The target was chorismate pyruvate-lyase.

Target sequence: MPGRSQLSAEVGESHRPEMLKLAGVFYSDPAPLGELTAVSAADMPPHYQALLAHDDHMTVTLEAFHESLVKVVVVQEQSAPDSYVRKSLLTRHSDGTPVQLGIMRIDLTGLPDLVRQQIETHAAPLGRILIRNNLLREVELLALWRIEPGDDLREQLRLQTNQPIYGRSARILVDGRPAVELLEIVQA

Starting minibinder: NEEEQREKARNMLELRRFIRALQRDMNREEAHEFFRQQGFPEGTSISDFYELLRDLFLGGETPEERARRRQRGRRILERVMRRFREWQRRRNQ

All the structures and binding outcomes here were predicted by computer, and none was measured in an experiment.

## Step 1: positions 8 and 51

We began with the binder changes Lys8→Arg + Glu51→Tyr, which were predicted to be harmful. Lys8 had no lasting contact, but Glu51 had formed a salt bridge with target Arg128, something tyrosine cannot do. The variant could not be placed reliably, so that explanation remained tentative. The starting design stayed as our template, the best design so far.

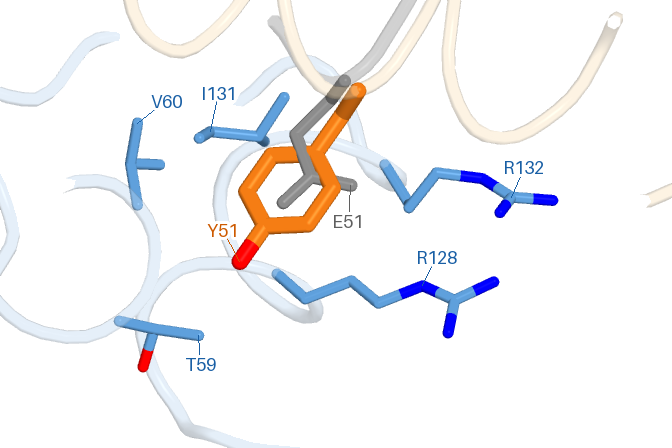
Glu51→Tyr near target Arg128 and Ile131, with the old side chain gray, the new one orange and target residues blue. Here and below, any dashes link polar atoms that lie close in one sampled model; only those that persist from model to model count as bonds in the text.

## Step 2: positions 25 and 47

Asp25→Glu + Ser47→Asn was strongly disfavored by the calculation, with no dependable binding arrangement. Asp25 had only grazed target Pro2, whereas Ser47 had hydrogen-bonded to target Asp56 and rested against target Val60. Perhaps asparagine was too large for that spot.

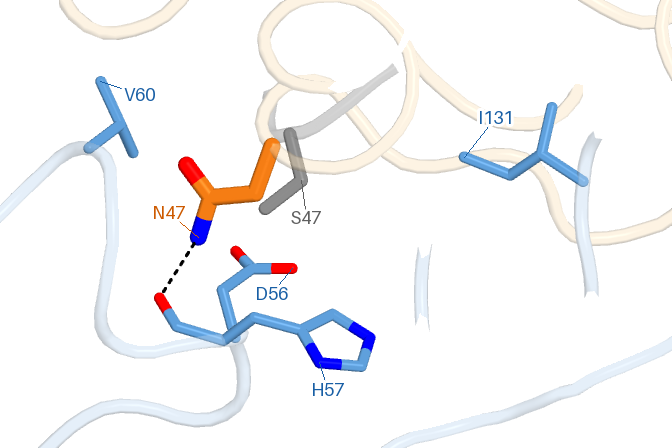
Ser47→Asn beside target Asp56, His57 and Val60.

## Step 3: positions 16 and 54

With Arg16→Phe + Arg54→Trp, the design was predicted to bind much more tightly. On the first helix, Phe16 kept the contacts with target Glu63, Ala64, Glu67 and Ser68, and added Leu69. On the third, Trp54 gave up a salt bridge to target Glu63 but lay against target Leu69, Arg128 and Arg132, no longer holding a positive charge beside those arginines.

Aromatic packing and reduced repulsion probably outweighed the losses, which included some of binder Ser47's contacts. Both changes entered the template.

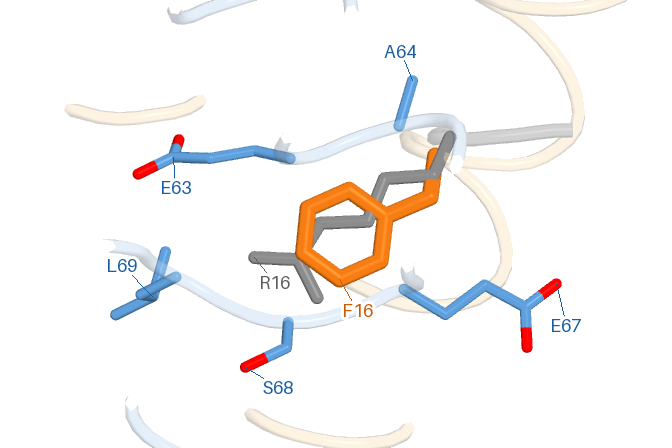
Arg16→Phe among target Glu63, Ala64, Glu67, Ser68 and Leu69.

## Step 4: positions 27 and 47

Asn27→Ile + Ser47→Leu was expected to reduce affinity sharply, and the binder's placement became uncertain. Asn27, in a loop, had merely brushed target Gly3. Suspicion fell more on Leu47, whose bulky side chain cannot make serine's hydrogen bond to target Asp56.

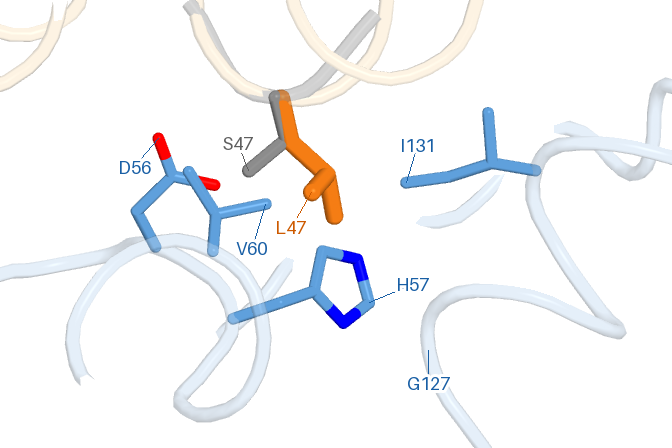
Ser47→Leu overlaid on the template's pose, near target Asp56 and Val60.

## Step 5: positions 16 and 19

The calculation heavily disfavored Phe16→Ile + Ile19→Met and found no trustworthy complex. Phe16 had spanned the target patch from Glu63 to Leu69, while Ile19 touched target Ala64. A branched isoleucine may have covered that surface less well than a flat ring, though the flexible methionine could have shared the blame.

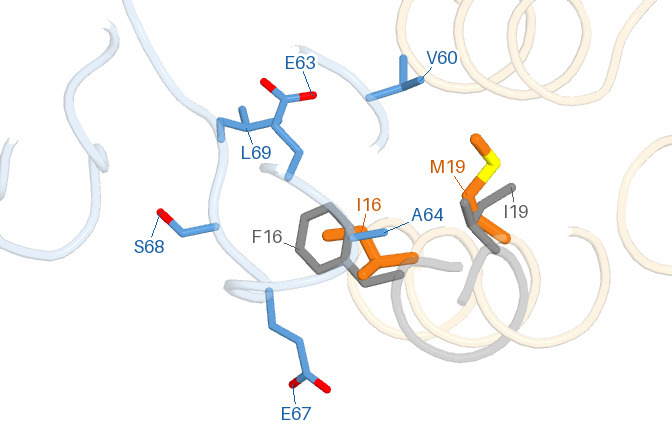
Phe16→Ile + Ile19→Met facing target Glu63, Ala64 and Leu69.

## Step 6: positions 13 and 16

Next came Leu13→Asn + Phe16→Val, predicted to be very harmful. Both original side chains had leaned on target Glu67. The new contacts could not be established, but both replacements offered less nonpolar surface, plausibly loosening the first helix's hold.

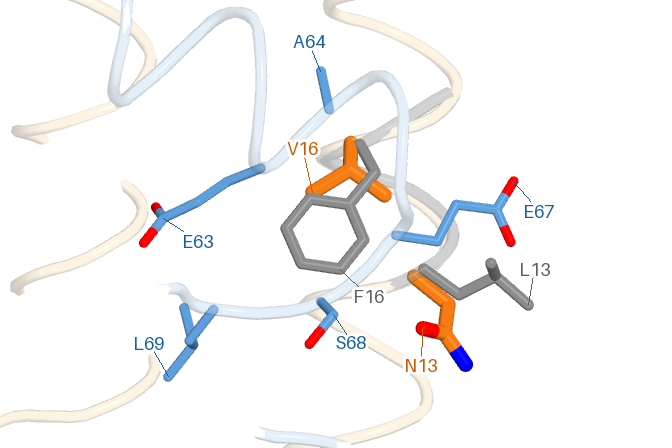
Leu13→Asn + Phe16→Val near target Glu67, Ser68 and Leu69.

## Step 7: positions 20 and 28

The Arg20→His + Arg28→Ser variant was predicted to bind far more weakly. Arg20 had formed a salt bridge with target Glu67 and a hydrogen bond to the backbone of target Ala64, which histidine scarcely reached. Arg28, on the second helix, had paired with target Glu138 and bonded to the target backbone at Asp55 and Val139. Serine kept none of this. Both sites seemed to suit a long, positive hydrogen-bond donor.

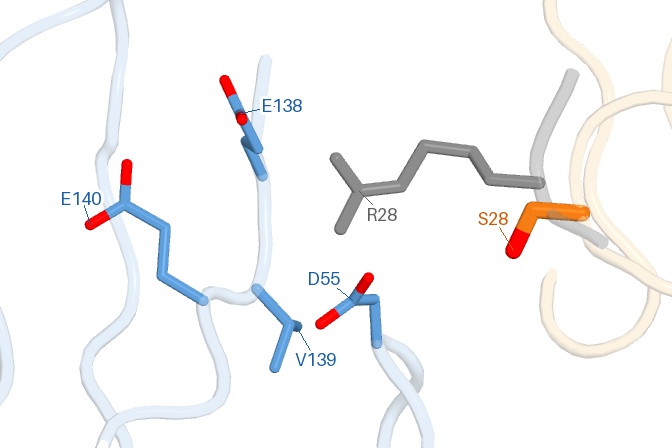
Arg28→Ser opposite target Asp55, Glu138 and Val139.

## Step 8: positions 16 and 27

Phe16→Arg + Asn27→Tyr was strongly disfavored by the calculation. The restored arginine made a salt bridge with target Glu63, and Tyr27 met target Met1 and Arg4, yet binder positions 16 and 58 both lost target Leu69. Since Trp54 was still present, this suggested that Phe16 mattered in its own right, although the tyrosine prevented a clean comparison.

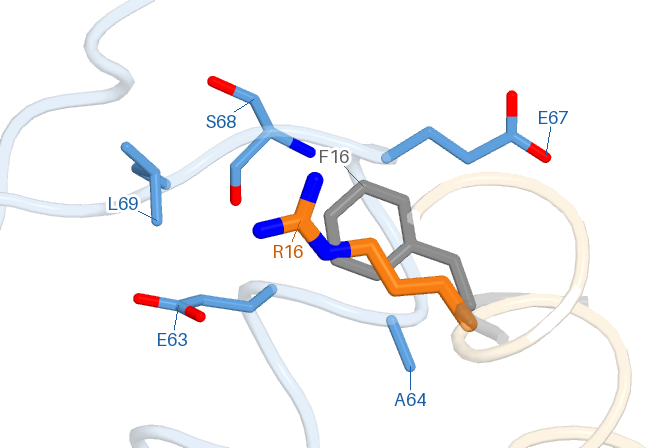
Phe16→Arg beside target Glu63, Glu67 and Leu69.

## Step 9: positions 27 and 51

For Asn27→Gln + Glu51→Asp, a large reduction in affinity was expected. Position 27 lost only a faint contact. Asp51 still touched target Ile131 but lacked glutamate's salt bridges to target Arg128 and Arg132. Apparently the negative charge needed glutamate's extra carbon to reach them.

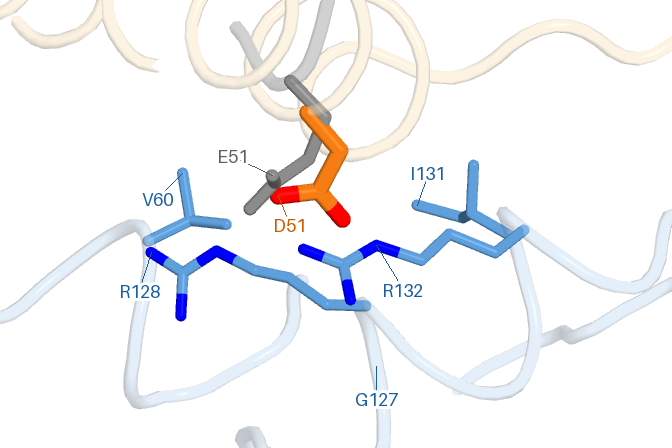
Glu51→Asp near target Arg128, Ile131 and Arg132.

## Step 10: positions 13 and 48

Leu13→Glu + Asp48→Ala was predicted to do considerable harm. Ala48 could not keep the salt bridge to target Arg137. Meanwhile, binder position 13 and nearby Arg17 both lost contact with target Glu67, possibly because the new glutamate repelled it.

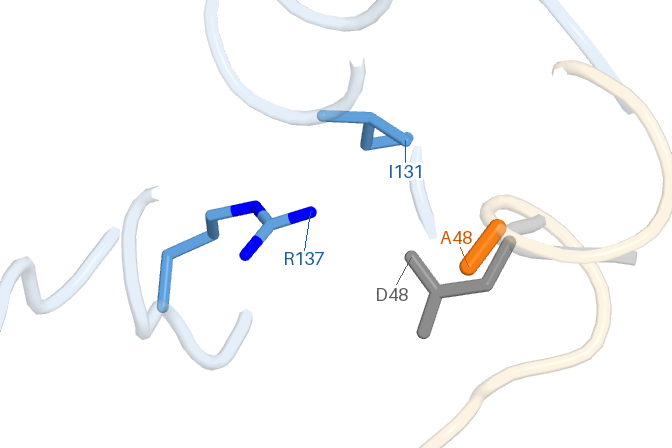
Asp48→Ala beside target Ile131 and Arg137.

## Step 11: positions 28 and 54

The calculation strongly disfavored Arg28→Asp + Trp54→Tyr, leaving the binding geometry unresolved. In the template's arrangement, Asp28 would have faced the acidic target residues Asp55 and Glu138, and Tyr54 would have offered target Leu69 a smaller ring. Either could have contributed.

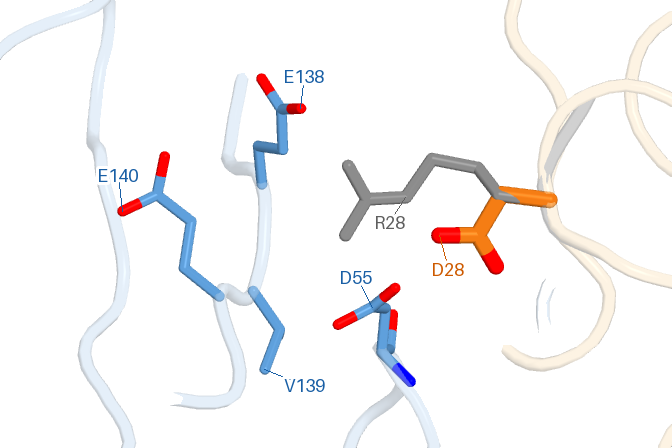
Arg28→Asp overlaid on the template's pose, near target Asp55 and Glu138.

## Step 12: positions 20 and 24

Weaker binding was predicted for Arg20→Val + Arg24→Gln. Valine still touched target Ala64 but lost the backbone hydrogen bond there, along with the contact to target Phe65 and the salt bridge to target Glu67. Gln24 only skimmed target Met1 and Pro2, seemingly too little to compensate.

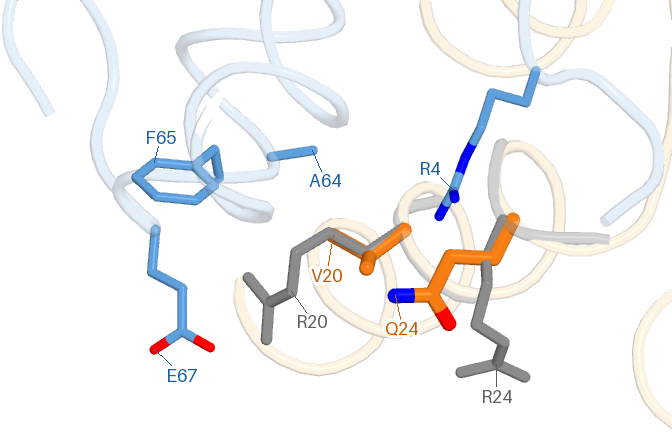
Arg20→Val + Arg24→Gln with target Arg4, Ala64, Phe65 and Glu67.

## Step 13: positions 20 and 48

Arg20→Glu + Asp48→Glu was expected to reduce affinity greatly. The binder sat differently, with Glu20 hydrogen-bonded to target His57 and Glu48 parted from target Arg137. Reversing the charge next to target Glu67 may have driven that shift.

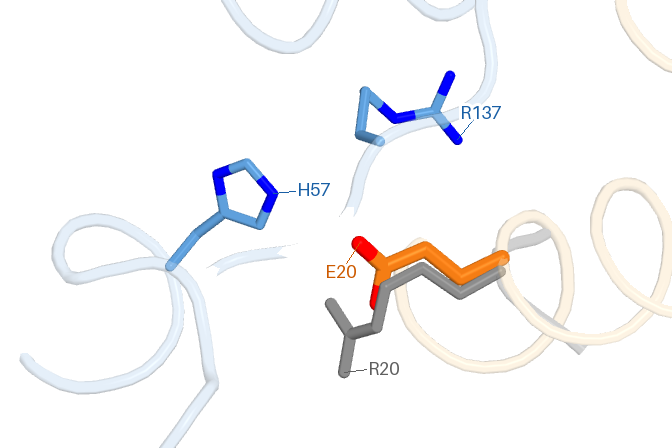
Arg20→Glu near target His57 and Arg137, with the old binder overlaid on the new pose.

## Step 14: positions 10 and 52

Arg10→Glu + Leu52→Arg was predicted to be helpful. Neither position made a consistent target contact before or after, so direct contacts did not explain the gain. Elsewhere, binder Ser47 regained its backbone hydrogen bond to target Asp56, and Trp54 gained a hydrogen bond to target Glu63, hinting at an indirect effect. The template took on both changes.

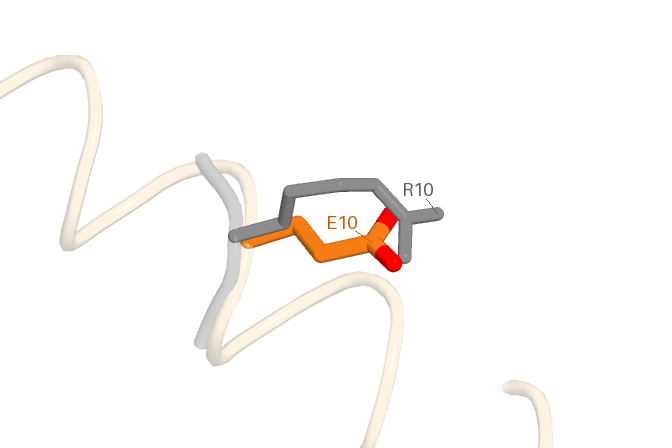
Arg10→Glu, with no target residue close enough to draw.

## Step 15: positions 20 and 23

With Arg20→Trp + Gln23→Ile, much weaker binding was predicted, and no convincing arrangement emerged. Arg20 had engaged target Ala64 and Glu67, while Gln23 hydrogen-bonded to target Thr61. The hydrophobic replacements presumably could not sustain that polar network.

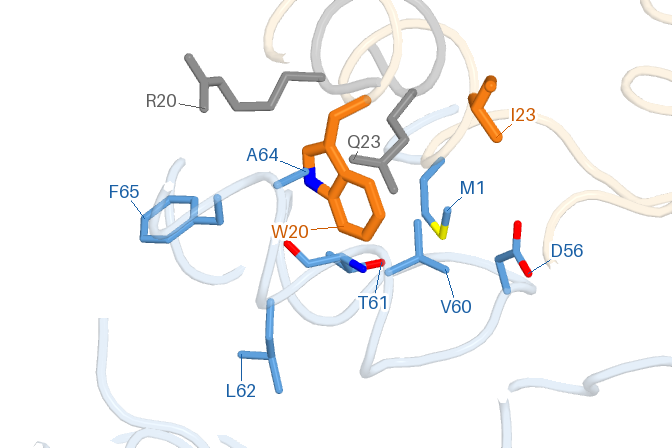
Arg20→Trp + Gln23→Ile overlaid on the template's pose, near target Thr61, Ala64 and Phe65.

## Step 16: positions 28 and 51

Arg28→Glu + Glu51→Tyr was disfavored by the calculation. Glu28 lost the pairing with target Glu138 and brought a like charge near target Asp55. Tyr51 lay against target Val60, Arg128 and Ile131, but without glutamate's salt bridges. Binder Trp54 also lost its hydrogen bond to target Glu63 and its contact with target Leu69. Gains elsewhere, including a salt bridge from the binder's own Asp55 to target Arg132, apparently fell short.

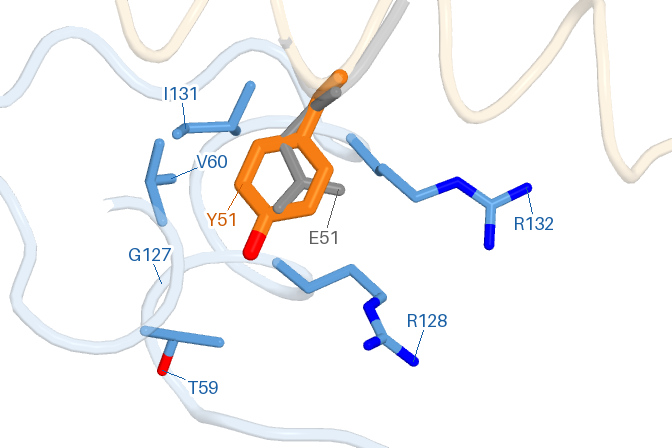
Glu51→Tyr among target Val60, Arg128, Ile131 and Arg132.

## The design and its lessons

The best design was the template from step 14, carrying Arg10→Glu + Arg16→Phe + Leu52→Arg + Arg54→Trp. Its interface was modelled with confidence, and it was predicted to bind far more tightly than the starting design.

Final sequence: NEEEQREKAENMLELFRFIRALQRDMNREEAHEFFRQQGFPEGTSISDFYERLWDLFLGGETPEERARRRQRGRRILERVMRRFREWQRRRNQ

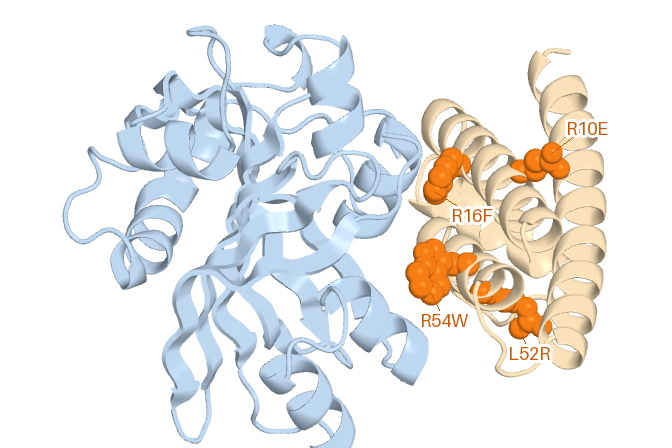
The final complex, with the target pale blue, the binder pale orange and the changed side chains as orange spheres.

So what did this target want? The predictions favored aromatic side chains at binder positions 16 and 54: phenylalanine over target Glu63, Ala64, Glu67 and Ser68, and tryptophan against target Leu69, Arg128 and Arg132. Around them, they favored complementary charges of suitable length. Binder Arg20 and Arg28 met target Glu67 and Glu138, binder Asp48 met target Arg137, and binder Glu51 reached target Arg128 and Arg132. They also favored keeping the binder's nonpolar Leu13, its small Ser47 by target Asp56, and its polar Gln23 by target Thr61.

Because changes came in pairs, each preference remained an inference. Taken together, the predictions argued against removing the ring at 16, enlarging 47, shortening or neutralizing 51, and replacing the arginines at 20 and 28.